Designing a minibinder for a GATA-type domain-containing protein

The target is a GATA-type domain-containing protein from Mesangiospermae.

Target sequence: MMTTTIGRKCQHCGADKTPQWRAGPYGPKTLCNACGVRYKSGRLVPEYRPACSPTFSSELHSNSHRKILEMRRVKQGMGMVVKHSLESG

Starting binder sequence: SEFEKQKKQFKKDTKDTIKQHLAEQAKQGEKLGLSKKILKKIGADFLEGFEAQAKQTGDPKQARKDNLAQFKDVIQ

In silico complex, binder last:
């Protein structure tokens, strides 16, 4: 069983159970272990969610930084396709 | 003890994971990936999580699985 503090949820991913609470941008013990480690290493981004996060949505999130960059590239490619269509019209 | 058995296995799993991760970075030519030193520091954070969870729950097998999965998640 991971540690639960009554009413506490990770401010990034919403997890309410974690082996250890860690510091985040909003103060001490505000992030779960996984998000806190990501924050400490400068890799906590909005698209990141731990795979077991209660707020994980495969359409919006990933636990892989490389996949997050790919998701961003796909969104840019969709915008470029629309842009090319307008230019050719 | 079961705790010590699982702690030893967690350390081995973490070491193997770091080795595999660095090899994958090298194969892909990634120069901006996490260094071995940083990966080891992250592993220590999850060893700490393993110990806390195993102590609180009395289930070191589950603590190892959970924390290893989180370690692999975080270094992605």
């Amino acid at each position: 069983m991971m540690t639960t503090t009554i009413g506490r949820k990770c401010q990034h991913c919403g997890a309410d159970k974690t082996p250890q609470w860690r510091a985040g941008p909003y103060g001490p013990k505000t992030l779960c272990n996984a998000c806190g480690v990501r924050y400490k290493s400068g890799r906590l981004v909005p698209e990141y969610r731990p795979a077991c996060s209660p707020t994980f949505s495969s359409e919006l999130h990933s636990n892989s930084h490389r996949k997050i960059l790919e998701m961003r590239r796909v969104k840019q490619g969709m915008g470029m396709v629309v842009k090319h269509s307008l230019e050719s019209g | 003890s079961e705790f010590e058995k699982q702690k030893k296995q967690f350390k081995k799993d973490t070491k193997d994971t770091i080795k595999q991760h660095l090899a994958e970075q090298a194969k892909q030519g990634e120069k901006l990936g996490l260094s071995k030193k940083i990966l080891k520091k992250i592993g220590a954070d999850f060893l700490e999580g393993f110990e806390a969870q195993a102590k609180q729950t009395g289930d070191p097998k589950q603590a190892r699985k959970d924390n290893l999965a989180q370690f692999k998640d975080v270094i992605q």

Every structure and every change in binding described here is computed, not measured.

Trial 1. Problem: The reference, meaning the best design so far, is initially the starting binder. We put glutamate in place of Gln53 and phenylalanine in place of Gln70. Both glutamines graze the target's Met2 and Pro19; the first also brushes Met1, the second Asn33 and Ala34. Should this variant bind worse than the reference? Solution: Yes, it is predicted to bind worse, and we set it aside. No reliable bound structure emerges. The new charge or the bulky ring could be responsible.

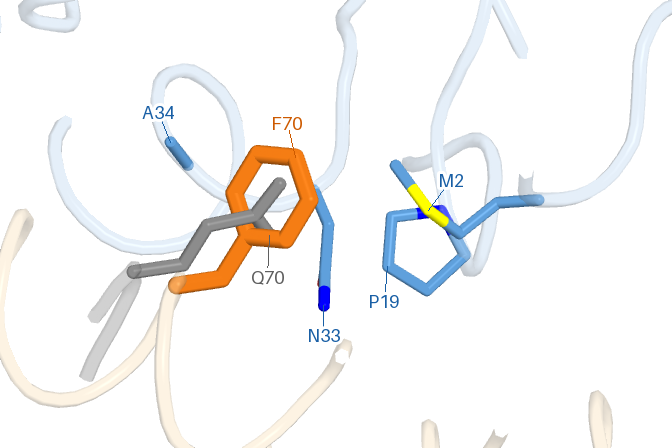
Phenylalanine in place of Gln70 near the target's Met2, Pro19, Asn33 and Ala34, with the old side chain gray, the new one orange and target residues blue. Each close-up shows one of several predicted models, with close polar atoms joined by dashes; the description keeps to bonds found in a majority of the models.

Trial 2. Problem: The binder's loop residue Leu34 rests against the target's Arg43, which its Ile75 only grazes. Does asparagine in place of Leu34, with leucine in place of Ile75, make a weaker binder? Solution: Yes, predicted binding is weaker, and the reference stands. The binder's placement becomes uncertain. Asparagine may be a poor partner for the hydrocarbon stem of arginine, though either mutation could be at fault.

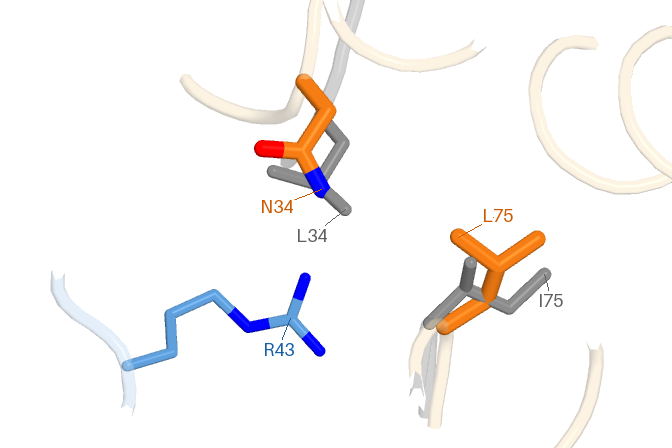
Asparagine in place of Leu34 and leucine in place of Ile75, with the target's Arg43.

Trial 3. Problem: Phe46, in the binder's second helix, lies against the target's Asn33 and Val37. True or false: with methionine in place of Phe46, the binder holds less tightly. Solution: False; it is predicted to bind more tightly and becomes the reference. Met46 keeps only the Val37 contact. The binder's Gln53 and Asn67 settle onto the target's Pro19, while its Asp45 gives up packing on Arg22 and Val37, and its Arg22 salt bridge, and leans on Lys40. A flexible hydrophobic chain may let the helices seat better than a rigid ring does.

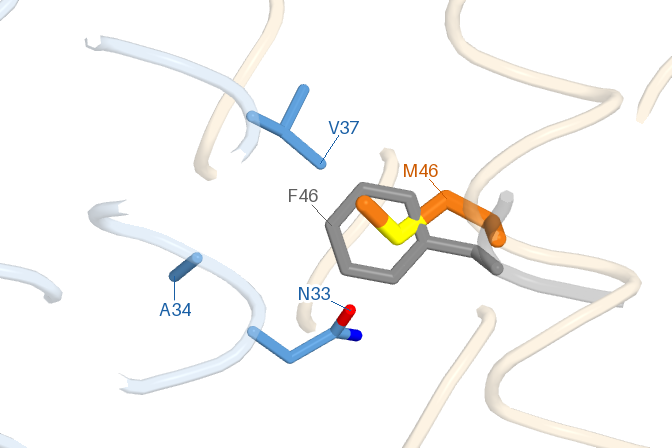
Methionine in place of Phe46, with the target's Asn33, Ala34 and Val37.

Trial 4. Problem: The binder's Glu48, also in the second helix, forms a salt bridge with the target's Arg22. Would aspartate in place of Glu48 disrupt binding? Solution: Yes, modelled binding suffers, so glutamate stays. Asp48 hardly reaches the target's Gln20 and Arg22. The charge is the same, but a chain one carbon shorter apparently cannot bridge the gap.

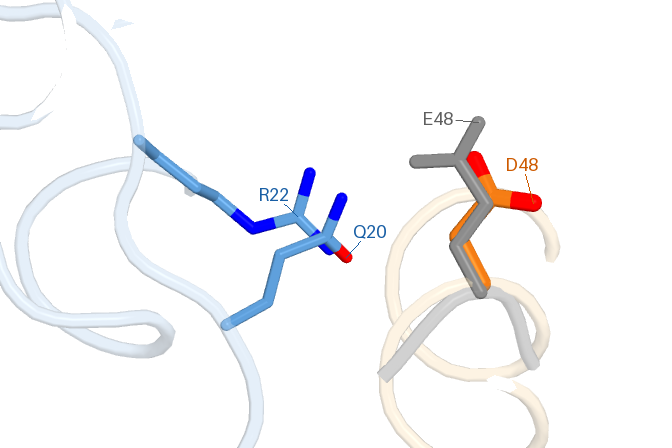
Aspartate in place of Glu48, with the target's Gln20 and Arg22.

Trial 5. Problem: The binder's loop residue Glu30 skims the target's Arg66, and its Ala52, in the second helix, skims Pro19 and Gln20. With serine in place of Glu30 and histidine in place of Ala52, is affinity gained or lost? Solution: Predicted affinity is gained, and both mutations join the reference. Ser30 has no lasting target contact, but His52 hydrogen-bonds to the backbone of the target's Pro19, and the binder's Leu32 now packs against the target's Leu69. Histidine offers reach and a donor that alanine lacks, although the credit cannot be divided between the mutations.

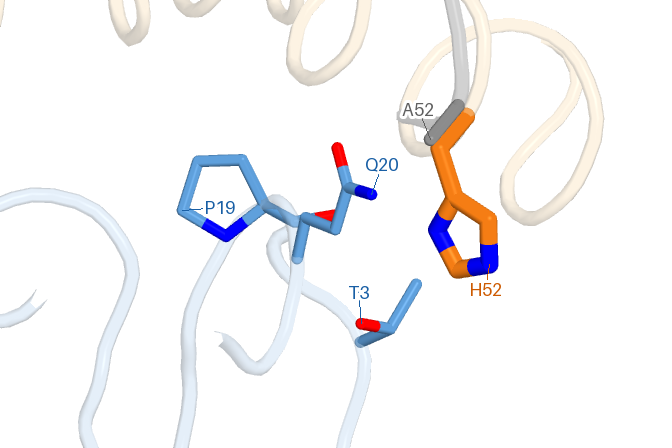
Histidine in place of Ala52, with the target's Thr3, Pro19 and Gln20.

Trial 6. Problem: The binder's Gln53, in the second helix, now sits against the target's Met2 and Pro19. Should a variant with asparagine in place of Gln53 bind worse than the reference? Solution: Yes, far worse in the prediction, and it is dropped. Asn53 retains only Pro19. The binder also loses the contacts of Asp66 with the target's Met2 and of Gln76 with Ser64, plus the hydrogen bond from Asp73 to Tyr48. Shortening this side chain seems to unsettle even distant parts of the interface.

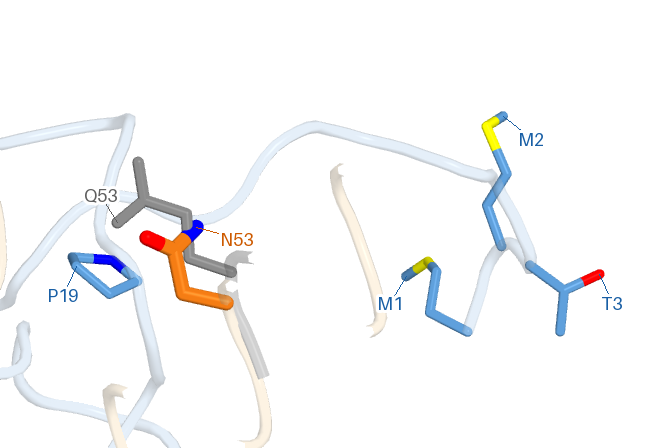
Asparagine in place of Gln53, with the target's Met1, Met2, Thr3 and Pro19.

Trial 7. Problem: The binder's loop residue Leu32 contacts the target's Leu69, while its Thr57 just brushes Met1. Does alanine in place of Leu32, with valine in place of Thr57, weaken binding? Solution: Yes, the model finds it weaker, and neither is kept. Ala32 makes no stable contact, Val57 only grazes the target's Met2, and the binder's Asp66 leaves Met2. Losing the hydrophobic pairing of two leucines is a plausible cause, though it is not tested alone.

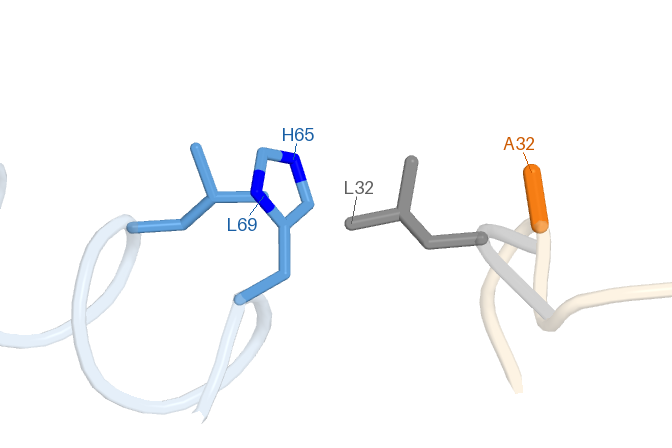
Alanine in place of Leu32, with the target's His65 and Leu69.

Trial 8. Problem: In the binder's third helix, Asp66 touches the target's Met2, and Val74 packs against Ala34 and Val37 while its backbone hydrogen-bonds to Arg38 and Arg43. True or false: glycine in place of Asp66, with isoleucine in place of Val74, loosens binding. Solution: True; predicted binding is much looser, and the reference stays. Ile74 keeps valine's contacts, but Gly66 has none that persist. The binder's Met46, Gly49 and His52 lose their holds on the target's Val37, Gln20 and Pro19, respectively. Glycine may destabilize the helix, or the larger isoleucine may push the binder out of position.

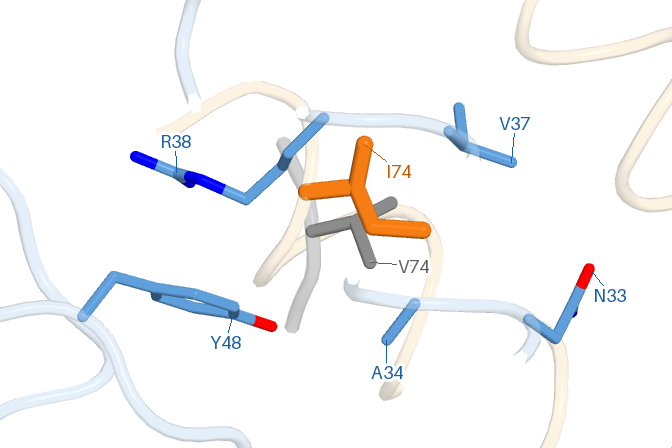
Isoleucine in place of Val74, with the target's Asn33, Ala34, Val37, Arg38 and Tyr48.

Trial 9. Problem: The binder's last residue, Gln76, lies against the target's Asn63 and Ser64, and its backbone hydrogen-bonds to Arg38 and the His65 backbone. Would threonine in place of Gln76 disrupt binding? Solution: Yes, binding is expected to weaken, so glutamine remains. Thr76 preserves the backbone bonds and the Ser64 contact but misses Asn63, probably because it is too short to cover both.

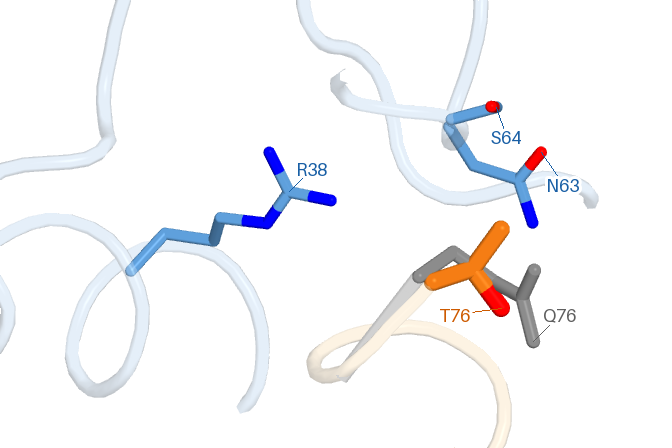
Threonine in place of Gln76, with the target's Arg38, Asn63 and Ser64.

Trial 10. Problem: Asp73, in the binder's third helix, hydrogen-bonds to the target's Tyr48, Asn63 and Ala51 backbone, and nestles against Pro50 and Asn63. Does alanine in place of Asp73 gain or lose affinity? Solution: It loses a great deal of predicted affinity and is discarded. The model cannot settle on a bound arrangement. A methyl group accepts no hydrogen bonds, so the mutation likely removes a polar anchor.

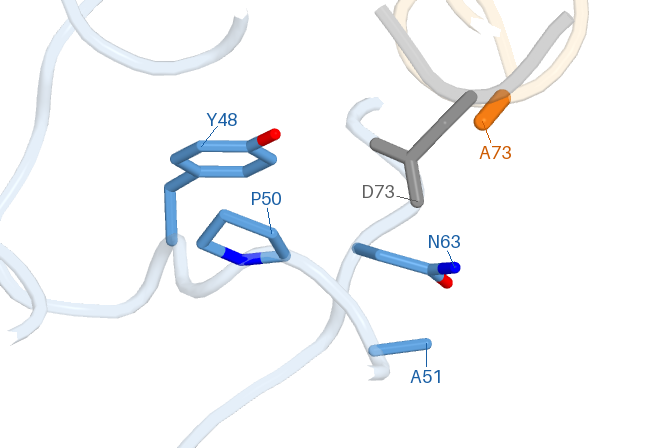
Alanine in place of Asp73, with the target's Tyr48, Pro50, Ala51 and Asn63.

Trial 11. Problem: The binder's Gln53 contacts the target's Met2 and Pro19, and its third-helix Gln70 touches Pro19 and hydrogen-bonds to Asn33. Should phenylalanine in place of Gln53, with valine in place of Gln70, bind worse than the reference? Solution: Yes, the computed binding is far worse, and we keep neither. Phe53 touches only Pro19, and Val70 shifts to the target's Ala34, with no bond to Asn33. The binder's His52, Gln56 and Asp66 also lose contacts with the target's Pro19, Thr3 and Met2, respectively. Hydrophobic replacements seem ill suited to this partly polar patch, though their separate effects are unknown.

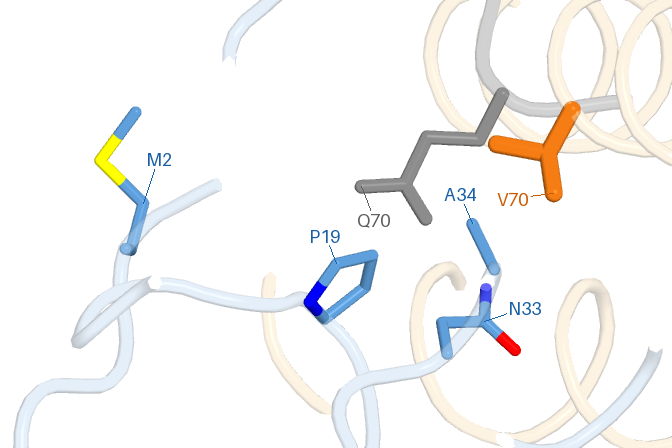
Valine in place of Gln70, with the target's Met2, Pro19, Asn33 and Ala34.

Trial 12. Problem: The binder's Gln70 still engages the target's Pro19 and Asn33. Does methionine in place of Gln70, by itself, make a weaker binder? Solution: Yes, a much weaker one by prediction, so the reference holds. No dependable complex is obtained. Methionine is similar in length to glutamine but lacks its amide, suggesting that the hydrogen bond to Asn33 matters.

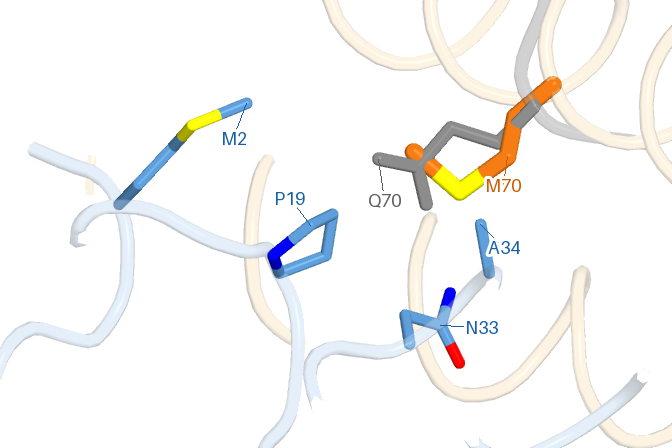
Methionine in place of Gln70, with the target's Met2, Pro19, Asn33 and Ala34.

Trial 13. Problem: The binder's Asp66 touches the target's Met2, and its Asp73 bonds to Tyr48, Ala51 and Asn63. True or false: glutamate in place of Asp66, with asparagine in place of Asp73, binds less tightly. Solution: True; it is modelled as binding far less tightly and is set aside. Its position on the target is unresolved. Asparagine swaps an acceptor oxygen for a donor group and removes the charge, which could spoil the hydrogen bonds, but Glu66 may contribute too.

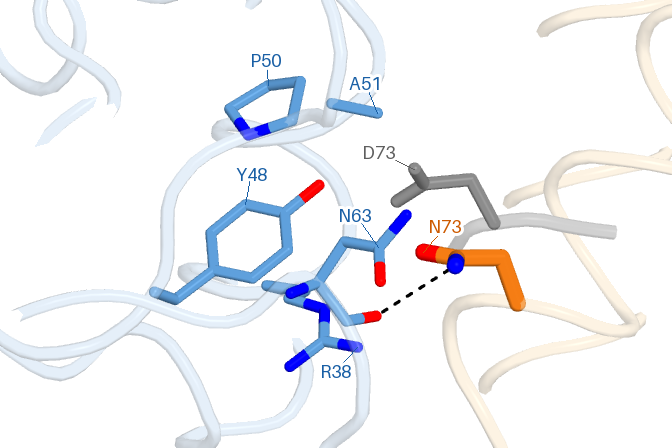
Asparagine in place of Asp73, with the target's Arg38, Tyr48, Pro50, Ala51 and Asn63.

Trial 14. Problem: Gln28, in the binder's first helix, makes only glancing contact with the target's Arg66. Would aspartate in place of Gln28 disrupt binding? Solution: No, predicted binding looks about the same, and the reference is unchanged. Asp28 does form a salt bridge with Arg66. At the edge of an interface, such a pair may barely repay the cost of shedding water.

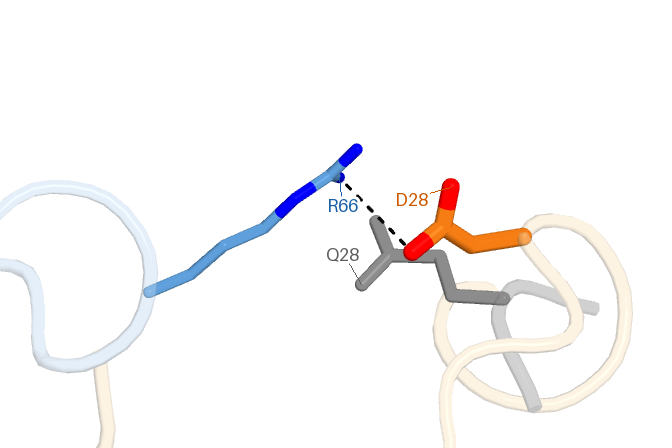
Aspartate in place of Gln28, with the target's Arg66.

Trial 15. Problem: In the binder's second helix, Ile38 has no consistent target contact, and the Gly49 backbone hydrogen-bonds to the target's Gln20. With valine in place of Ile38 and serine in place of Gly49, is affinity gained or lost? Solution: The model indicates a gain, and both are carried forward. Val38 stays clear of the target. Ser49 keeps the backbone bond and adds a hydrogen bond to the target's Asn33, while the binder's Glu48 now packs against and bonds to Gln20. The small hydroxyl is a likely contributor, but an indirect effect of valine cannot be excluded.

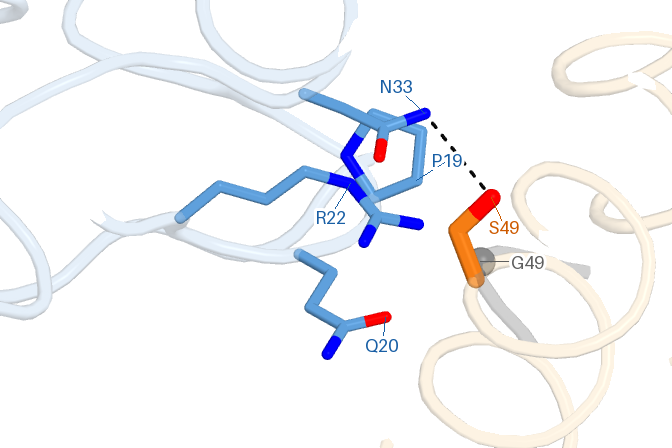
Serine in place of Gly49, with the target's Pro19, Gln20, Arg22 and Asn33.

Trial 16. Problem: The binder's Gln53 continues to span the target's Met2 and Pro19. Should threonine in place of Gln53 bind worse than the reference? Solution: Yes, it is expected to bind worse, and glutamine is retained. Thr53 hydrogen-bonds to the Pro19 backbone but no longer packs against either residue. As with asparagine, a shorter chain seems unable to replace glutamine's reach.

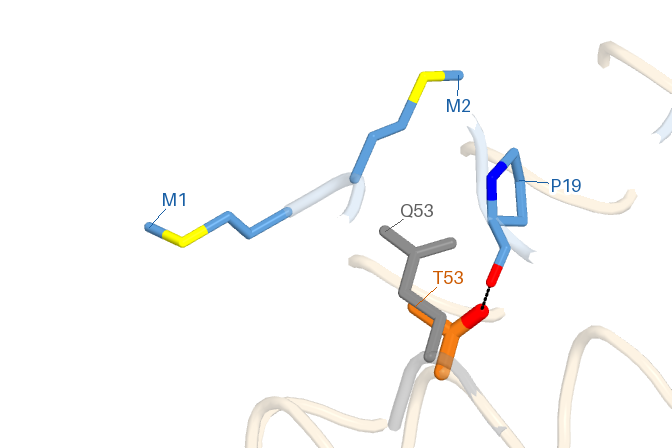
Threonine in place of Gln53, with the target's Met1, Met2 and Pro19.

Trial 17. Problem: The binder's Asp73 remains lodged among the target's Tyr48, Pro50, Ala51 and Asn63. Does serine in place of Asp73 weaken binding? Solution: Yes, predicted binding falls sharply, and aspartate stays. Ser73 merely grazes the target's Arg38 and Asn63, and the binder's Gln76 slips off Asn63. Being polar is apparently not enough: the site seems to need the carboxylate, which alanine and asparagine also lack.

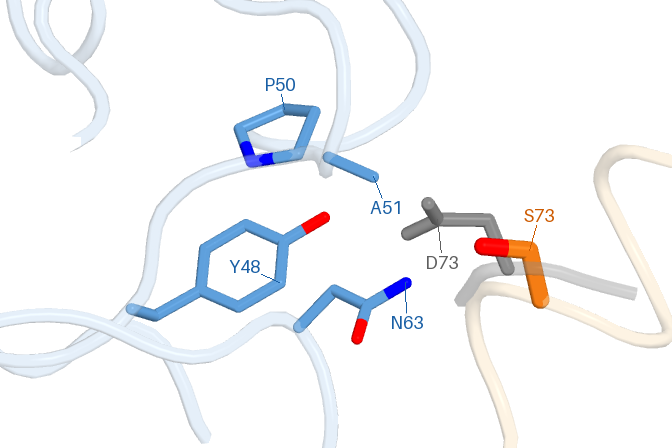
Serine in place of Asp73, with the target's Tyr48, Pro50, Ala51 and Asn63.

Trial 18. Problem: The binder's Glu48 packs against and bonds to the target's Gln20 and pairs with Arg22; its Gln70 engages Pro19 and Asn33. True or false: leucine in place of Glu48, with glutamate in place of Gln70, binds less tightly. Solution: True, and by a wide predicted margin, so both are dropped. The variant has no trustworthy bound structure. Leucine cannot form the salt bridge, and glutamate may put a charge in an awkward spot, but the pair does not show which matters.

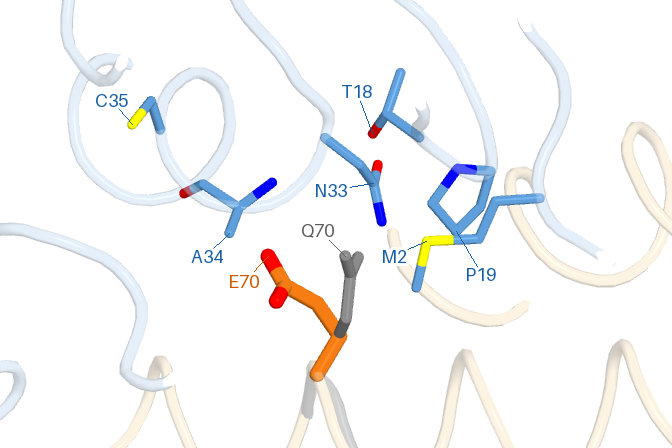
Glutamate in place of Gln70, overlaid on the earlier design's pose, with the target's Met2, Thr18, Pro19, Asn33, Ala34 and Cys35.

Trial 19. Problem: The binder's Gln70 rests on the target's Pro19 and hydrogen-bonds to Asn33. Would aspartate in place of Gln70 disrupt binding? Solution: No, it enhances predicted binding and becomes the reference. Asp70 keeps both interactions. The binder's Val74 gains packing against the target's Arg38, while its Glu48 lets go of Gln20. A shorter acceptor may let the third helix sit closer while still satisfying Asn33.

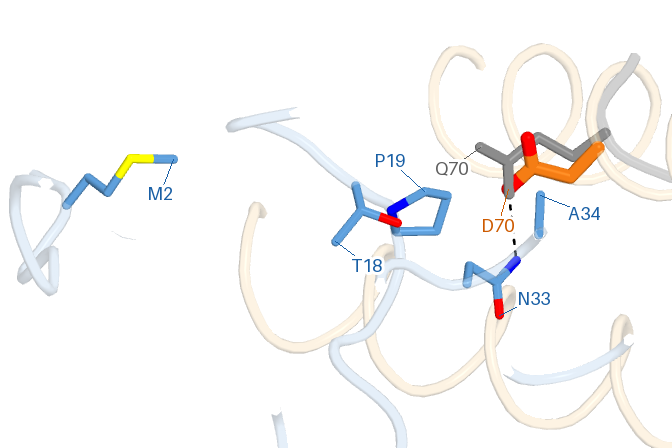
Aspartate in place of Gln70, with the target's Met2, Thr18, Pro19, Asn33 and Ala34.

The best design overall comes from trial 19 and carries Ser30, Val38, Met46, Ser49, His52 and Asp70. It is predicted to bind far better than the starting binder, with a confidently modelled interface.

Final binder sequence: SEFEKQKKQFKKDTKDTIKQHLAEQAKQGSKLGLSKKVLKKIGADMLESFEHQAKQTGDPKQARKDNLADFKDVIQ

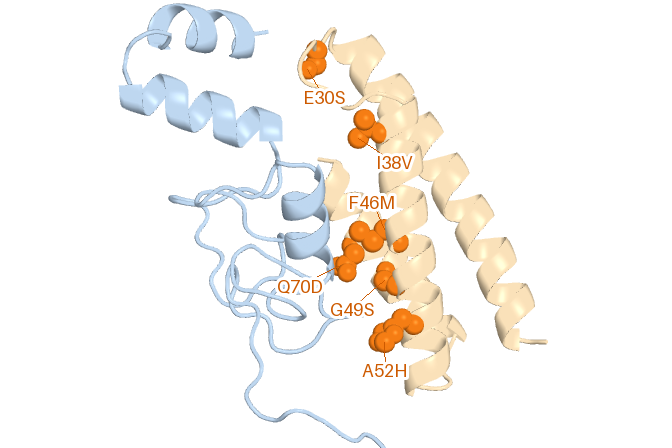
The final complex, with the target pale blue, the binder pale orange and the side chains that differ from the start as orange spheres.

The predictions favor a binder whose third helix carries aspartate at 73, bonding to the target's Tyr48, Ala51 and Asn63, and aspartate at 70, meeting Pro19 and Asn33. Beside them, the binder's Val74 covers the target's Ala34, Val37 and Arg38, and its terminal Gln76 reaches Asn63 and Ser64. Both also hydrogen-bond through their backbones.

On the binder's second helix, the predictions favor flexible, hydrophobic Met46 against the target's Val37, full-length Glu48 for Arg22, and Gln53 over Pro19. The binder's Ile42 and Asp45, never varied, meet the target's Val37 and Lys40, respectively. With less certainty, because these positions changed only in paired mutations, the predictions also favor binder Ser49 and His52 near the target's Asn33 and Gln20, and binder leucines at 32 and 34 against the target's Leu69 and Arg43.

They argue against removing the carboxylate at binder position 73, putting hydrophobic side chains at 70, or shortening those at 48, 53 and 76. An added salt bridge to the target's Arg66 brings no clear predicted benefit.